Scientist: A phenylalanine on one of the target's helices has a cluster of minibinder side chains around it. The target is a DUF5615 domain-containing protein, possibly just one domain of it.

Target sequence: MELILDECIAESTRLVLKEAGFKIVNVEDILNSGIEDEKIFEYSANQKIPIITHDRGFGILYHFSKIKPPTIIILQVLSPHPEATNKLLIKFLTHFDLDKPQNYDKLIIISKTNIRIRSK

Starting binder: MSEEEFEEIFRKNFEEFFKELLEKMKKEGEKYGVSDEDFEKMVSVFFNIIHYFLEKAYRYYEDDIEEFLKELKFVKEDYVEFFRDELEELQQ

Computed backbone of the complex, before any changes:
């Protein structure tokens, strides 16, 4: 299962995702003419590859998408030690199958203490 | 409608959206006792993000302003929750 990660995602988060069996697609690997959030969003939607990001603006792209949006996971706030968020993220991904068609179009918000899920 | 008419409708609805969002953020900030300085910094960051993405999005809705306004309500709900989450982090 592939995941697109924002370049600002902590290295510890990248490592726990790799250890959980996810293949990380870096935003830079999508570059052809410069990085725009809209291009990353469209690539993610077309390829059905979820995005993990700190950028709350992807929630706006999700809400205003004219095409079926990809699943967006927003890591809302991280302490200097992201371990709590990493635990919630991995626990969520272990029990939420991103490969099921009904799960391709969710807005998921993970904070230090909770997980919120939006559907279109 | 002309592009000028659409821009005016868009601007007016943006002003109303940001006014309502600011009012909700003020209520949340009062509940958490946030300093005026931190409140203004947080609002500024959130408003810049929202403004940037909404300006890009409105062009896709030139022919469907009602749908655009409906989606704005969902954005407002999300950003009140994002703001509340950040206030909780500042308390810790």
């Amino acid at each position: 299962m592939e995941l697109i990660l924002d370049e600002c995602i902590a290295e510890s988060t990248r490592l726990v995702l790799k250890e959980a069996g996810f293949k990380i697609v870096n935003v830079e690997d999508i570059l052809n003419s410069g990085i725009e959030d809209e291009k990353i969003f469209e690539y993610s939607a077309n390829q059905k590859i979820p995005i993990i990001t700190h950028d709350r603006g992807f929630g706006i792209l999700y809400h205003f998408s004219k095409i079926k949006p990809p699943t967006i996971i927003i890591l809302q706030v991280l302490s200097p030690h992201p371990e709590a968020t990493n635990k919630l993220l991995i626990k969520f991904l272990t029990h939420f199958d991103l490969d099921k068609p009904q799960n391709y179009d969710k807005l998921i918000i993970i904070s230090k203490t909770n997980i919120r899920i939006r559907s279109k | 409608m002309s592009e000028e008419e659409f821009e005016e409708i868009f601007r007016k609805n943006f002003e109303e959206f940001f006014k309502e969002l600011l009012e909700k953020m003020k209520k949340e900030g009062e509940k958490y006792g946030v300093s005026d300085e931190d409140f203004e910094k947080m609002v500024s960051v959130f408003f810049n993000i929202i403004h940037y993405f909404l300006e890009k999005a409105y062009r896709y809705y030139e022919d469907d302003i009602e749908e655009f306004l409906k989606e704005l309500k969902f954005v407002k709900e999300d950003y009140v929750e994002f703001f509340r989450d950040e206030l909780e982090e500042l308390q810790q």

How does the binder sit?

Colleague: Its second and third helices cover that residue, the target's F64, along with nearby I60 and H63. The third continues past the target's R56, R116 and R118. Every structure and binding effect here is a computer prediction, not a measurement.

Scientist: What happens when the binder takes F53M, F68L, E71A and F74I?

Colleague: The mutant underperforms badly in silico. M53 keeps the target's G57 and I60 but no longer reaches D37 or L61, and A71 gives up H63 and a salt bridge to K120. L68 and I74 keep their partners. Thinner coverage may be responsible, though no mutation is isolated.

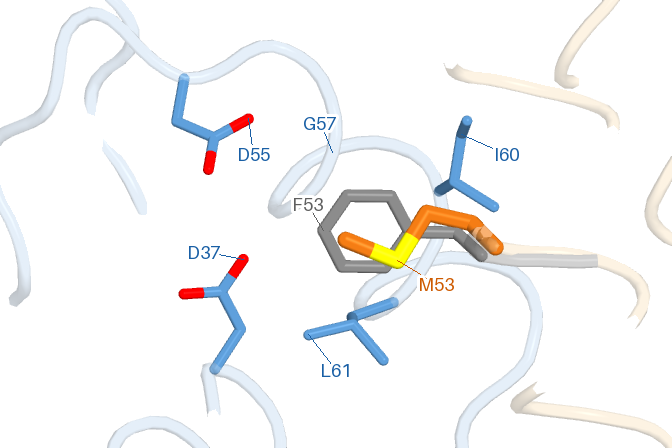
F53M beside target D37, G57, I60 and L61, with the old side chain gray, the new orange and target residues blue. Dashes in these pictures mark polar contacts in a single prediction; the discussion ignores those that don't recur across predictions.

Scientist: And K56A with E71D?

Colleague: That is a poorer predicted binder. A56 still touches the target's E38, although without a positive charge. The shorter D71 keeps F64 but loses the target's H63 and K120, so reach may matter.

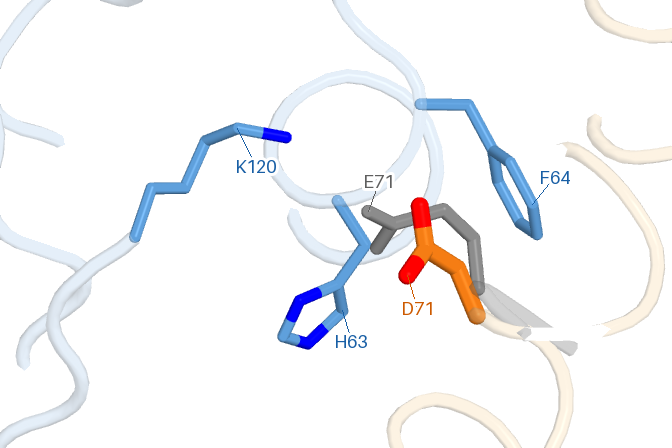
E71D with target H63, F64 and K120.

Scientist: What about E81F and D85E, on the third helix?

Colleague: They underperform in silico. F81 lies against the target's I109, N114 and R116, replacing salt bridges to R116 and R118. E85 trades its R116 bridge for hydrogen bonds to S111 and N114. Other binder acids pick up both arginines, apparently without making up the loss.

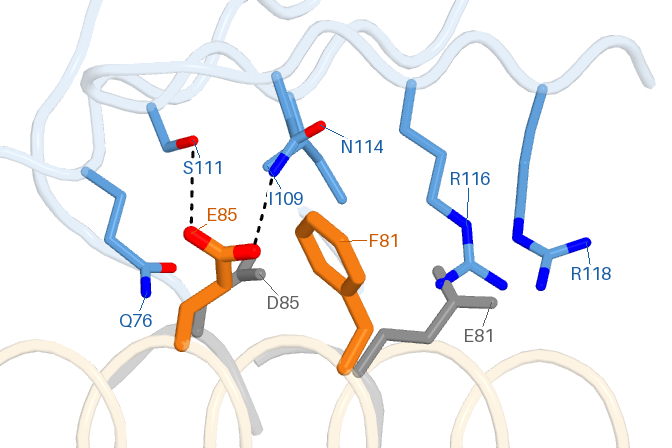
E81F and D85E near target I109, S111, N114, R116 and R118.

Scientist: How do I49T and F82M fare?

Colleague: This is a far better predicted binder and becomes the running best. On the second helix, T49 rests against the target's R56, which isoleucine only grazed. M82 keeps the phenylalanine's contacts with target R56, Q76 and I109 and adds a backbone hydrogen bond to Q76. Flexible methionine may settle in more easily, but either mutation could be responsible.

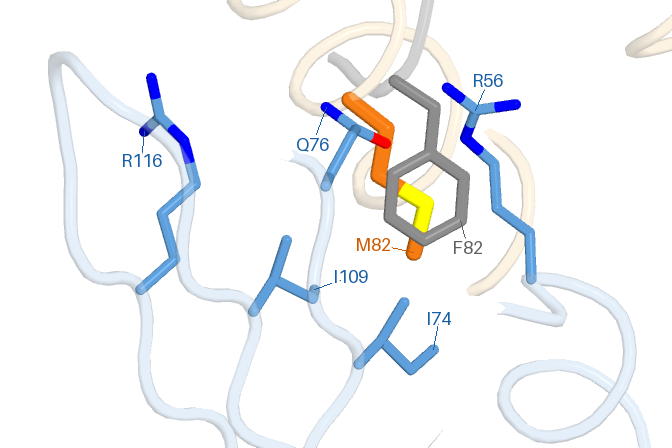
F82M among target R56, I74, Q76 and I109.

Scientist: What does E40R do to that design?

Colleague: Predicted binding is essentially unchanged, so the running best stays. Neither side chain at this second-helix position touches the target consistently, which probably explains why reversing the charge matters little.

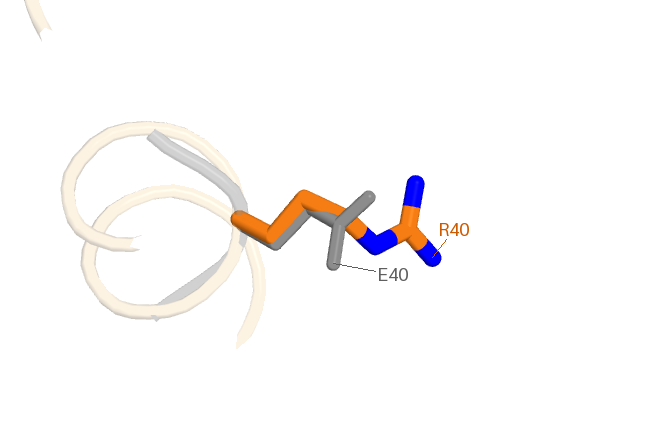
E40R, with no target residue close enough to draw.

Scientist: Take V45F, F53V, E77K and M82R.

Colleague: The mutant is a much poorer predicted binder, with no reliable placement from which to read contacts. Beforehand, V45 only brushed the target, E77 had no regular partner, and F53 and M82 were well engaged. Arginine at 82 might be repelled by the target's R56, but that is conjecture.

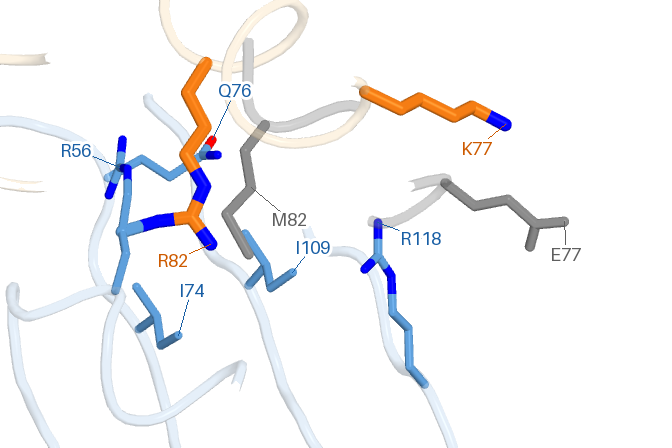
M82R and E77K with target R56, Q76, I109 and R118.

Scientist: And F14V together with Y79F?

Colleague: In silico, the pair underperforms by a wide margin. F79 still lies on the target's R56 and I60 but lacks the hydroxyl that bonded to their backbone. Position 14, on the first helix, stays off the interface, though shrinking it could loosen the binder's own fold. This mutant cannot separate those effects.

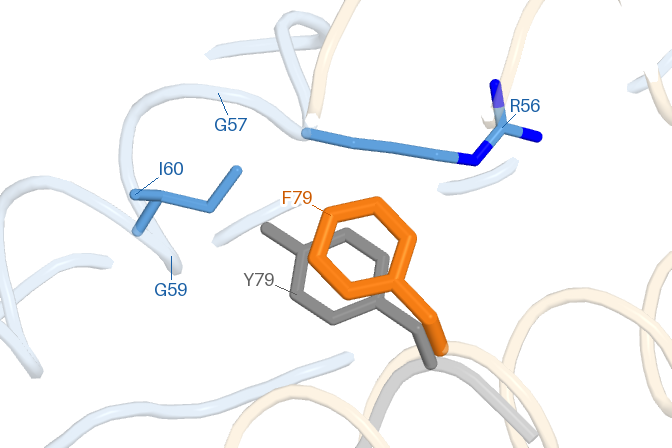
Y79F against target R56, G57, G59 and I60.

Scientist: What comes of F53E, Y60P, E71L and M82F?

Colleague: A far poorer predicted binder, in a shifted pose. E53 leaves the target's I60 and L61 for R56, and P60 loses a backbone hydrogen bond to K66. L71 moves onto the target's I60, and F82 exchanges I109 for L78. A charge on a nonpolar patch and a proline in a helix are both plausible causes.

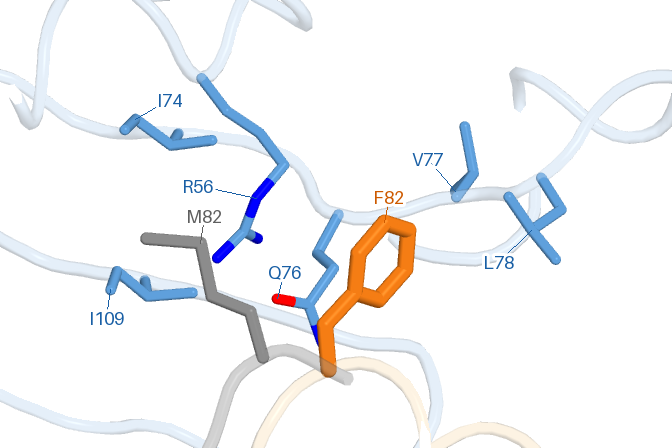
M82F near target R56, Q76, L78 and I109.

Scientist: Suppose we combine E71L, Y79F, E81D and E86D.

Colleague: That mutant outperforms the running best in silico and replaces it. L71 gives up polar bonds to the target's H63 and K120 but packs against H63 and F64, while F79 stays on R56 and I60. D81 keeps its bridges to target R116 and R118, and D86 keeps R56 while adding a hydrogen bond to Q76. The credit can't be divided, but E71L and Y79F are evidently acceptable in this company.

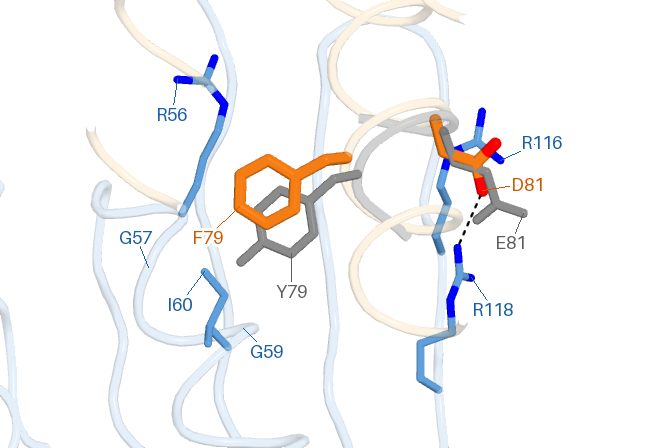
Y79F and E81D with target R56, I60, R116 and R118.

Scientist: How about I50L and L90F?

Colleague: The two designs are about level in silico, so neither mutation is kept. L50 meets the target's I60 just as isoleucine did. Near the binder's end, F90 only skims the target's L78, where leucine packed, at little apparent cost.

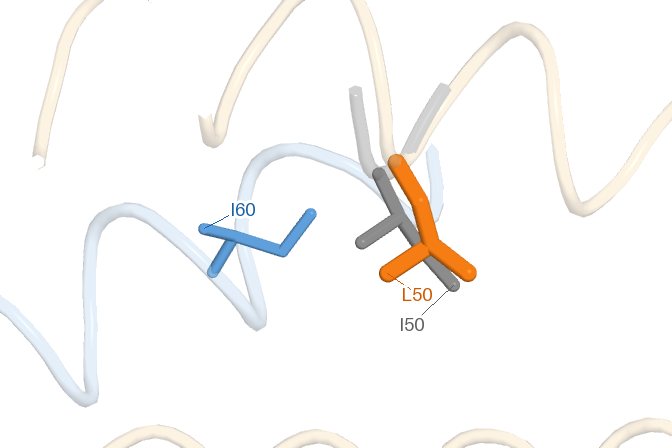
I50L beside target I60.

Scientist: What follows from K56R, D85F, D86S and E89K?

Colleague: The mutant underperforms severely in silico and has no dependable pose. The binder's K56 had paired with the target's E38, which arginine could also do. D85 and D86 had bridged to target R116 and R56, and E89 had bonded to the backbone of L78 and S79. Stripping those acids from a positively charged region is the likelier problem.

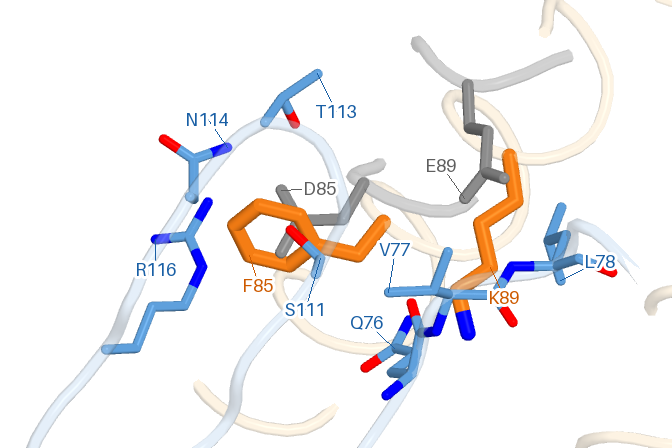
D85F and E89K laid onto the earlier design's pose, near target L78, S111, N114 and R116.

Scientist: And D78N with E88Y?

Colleague: That is a much poorer predicted binder. N78 still hydrogen-bonds to the target's H63, but its salt bridge to R118 becomes a neutral hydrogen bond. Y88 leans on the target's T113 without glutamate's bonds to T113 and N114. The binder's D81 also loses its R116 bridge, suggesting these polar contacts support one another.

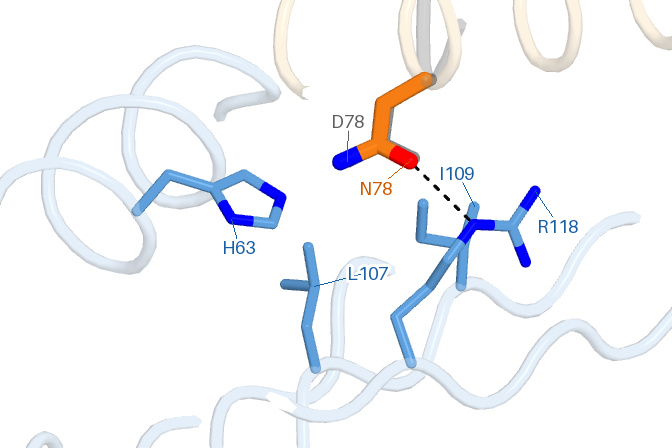
D78N with target H63 and R118.

Scientist: Where do T49V, F74N, R84Q and E89D land?

Colleague: They underperform in silico. V49 touches the target's R56, N74 keeps H63, and Q84 removes a positive charge near R116, which ought to help. However, D89 holds only the target's K112, letting go of V77, L78 and S79. Binder hydrogen bonds from 82 and 86 to Q76 also vanish. Aspartate may be too short at 89.

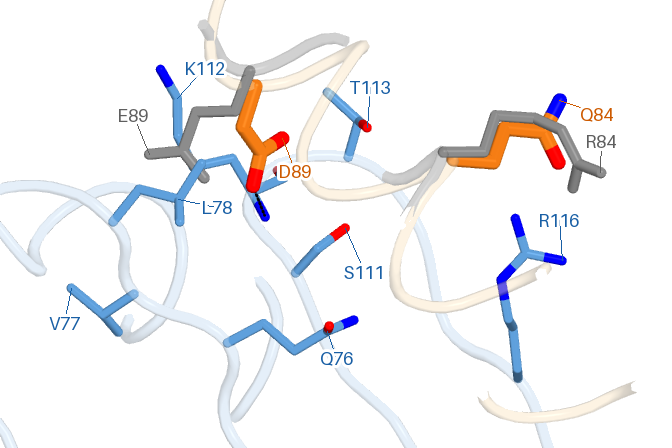
E89D and R84Q near target V77, L78, K112 and R116.

Scientist: Consider F74Y, F79L, E88K and E89R.

Colleague: The result is a far poorer predicted binder. Y74 hardly meets the target's H63, and L79 loses R56 and I60. K88 drops the hydrogen bonds to target T113 and N114, while R89 merely rests on L78. Both the lost ring at 79 and the reversed charges could contribute.

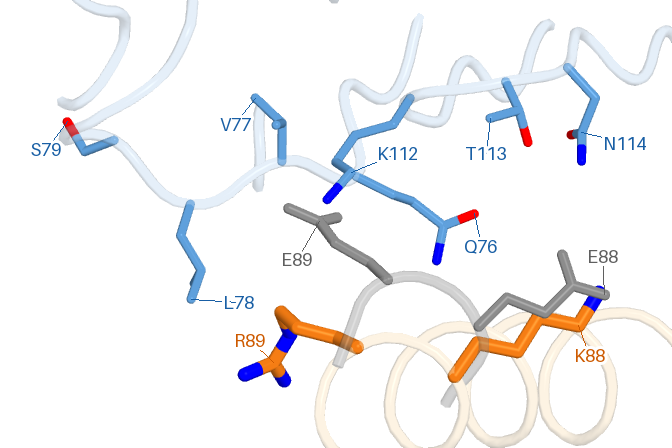
E89R and E88K near target L78, S79, K112, T113 and N114.

Scientist: What does A57V do alone?

Colleague: It outperforms the running best in silico and is carried forward. Both side chains at this second-helix position touch the target's F64. No new partner appears, so I infer that valine's extra methyl groups fill the space beside the ring better.

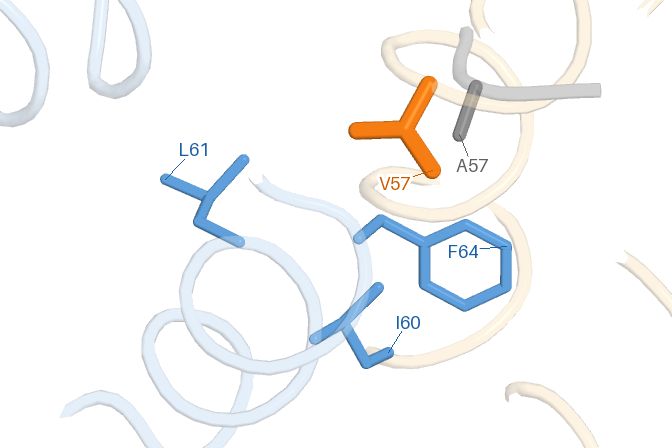
A57V with target I60, L61 and F64.

Scientist: And I50M plus D81W?

Colleague: They make a poorer predicted binder. M50 retains the target's I60. W81 lies against target R116 and R118 but cannot form aspartate's salt bridges. As with phenylalanine there, a ring seems an inadequate substitute for charge, though neither was tested alone.

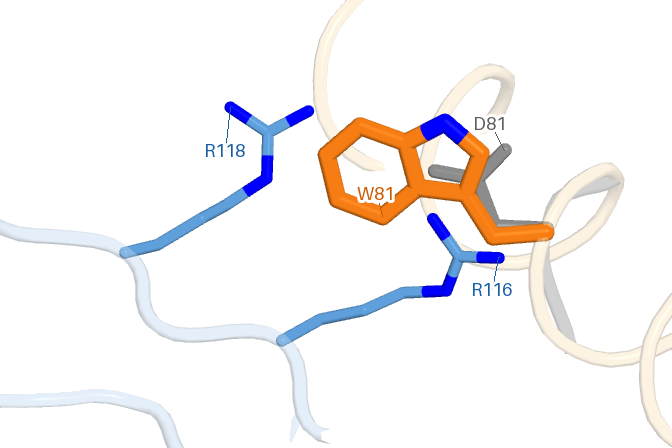
D81W against target R116 and R118.

Scientist: What is the effect of D86P?

Colleague: It underperforms in silico. Proline keeps the target's L78 but loses the R56 salt bridge and the Q76 hydrogen bond. The binder's M82 and D85 lose hydrogen bonds too, so helix distortion may compound the missing charge.

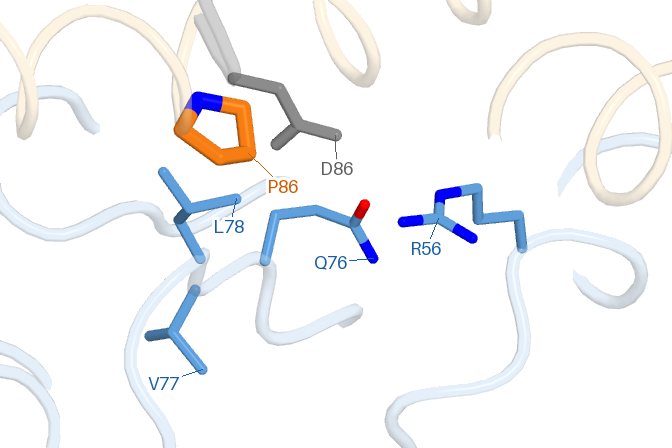
D86P near target R56, Q76 and L78.

Scientist: How do Y52T, F53T, F74R and E89Q compare?

Colleague: Predicted binding holds roughly steady, and the running best stands. T52 gives up a marginal contact with the target's D37. T53 loses target D37 and D55 but retains G57, I60 and L61, and R74 keeps H63. Q89 bonds to the target backbone at Q76, L78 and K112. So, in this combination, 53 needs no ring and 89 no charge.

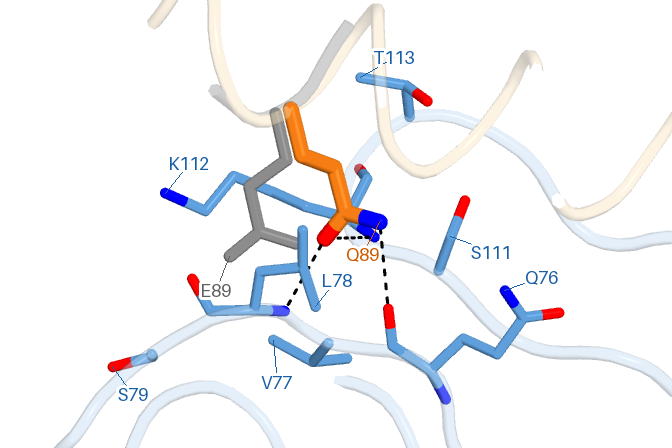
E89Q with target Q76, L78, S111 and K112.

Scientist: Which design comes out best overall?

Colleague: The one carrying I49T, A57V, E71L, Y79F, E81D, F82M and E86D. It is a far better predicted binder than the start, with a confidently modelled interface.

Final binder: MSEEEFEEIFRKNFEEFFKELLEKMKKEGEKYGVSDEDFEKMVSVFFNTIHYFLEKVYRYYEDDIEEFLKLLKFVKEDFVDMFRDDLEELQQ

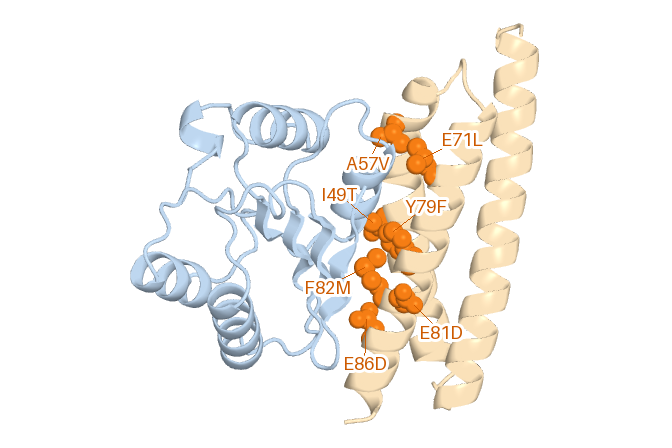
The final complex, with the target pale blue, the binder pale orange and side chains changed from the start as orange spheres.

Scientist: So what does this target want from a binder?

Colleague: The predictions favor nonpolar cover over the target's I60, L61, H63 and F64. In the binder, that means valine at 57, leucine at 71, an aromatic ring at 79, and a residue at 53 that still reaches L61. Methionine at 82 appears to suit the space by the target's Q76 and I109.

They also favor acids at binder positions 78, 81, 85 and 86, facing the target's R56, R116 and R118. Glutamate at 88 and glutamate or glutamine at 89 supply hydrogen bonds to the target's loops. They disfavor replacing those acids with rings or positive charges, and putting proline in the contacting helices. Only A57V and D86P isolate an interface effect, so the other preferences are inferred from combined mutations.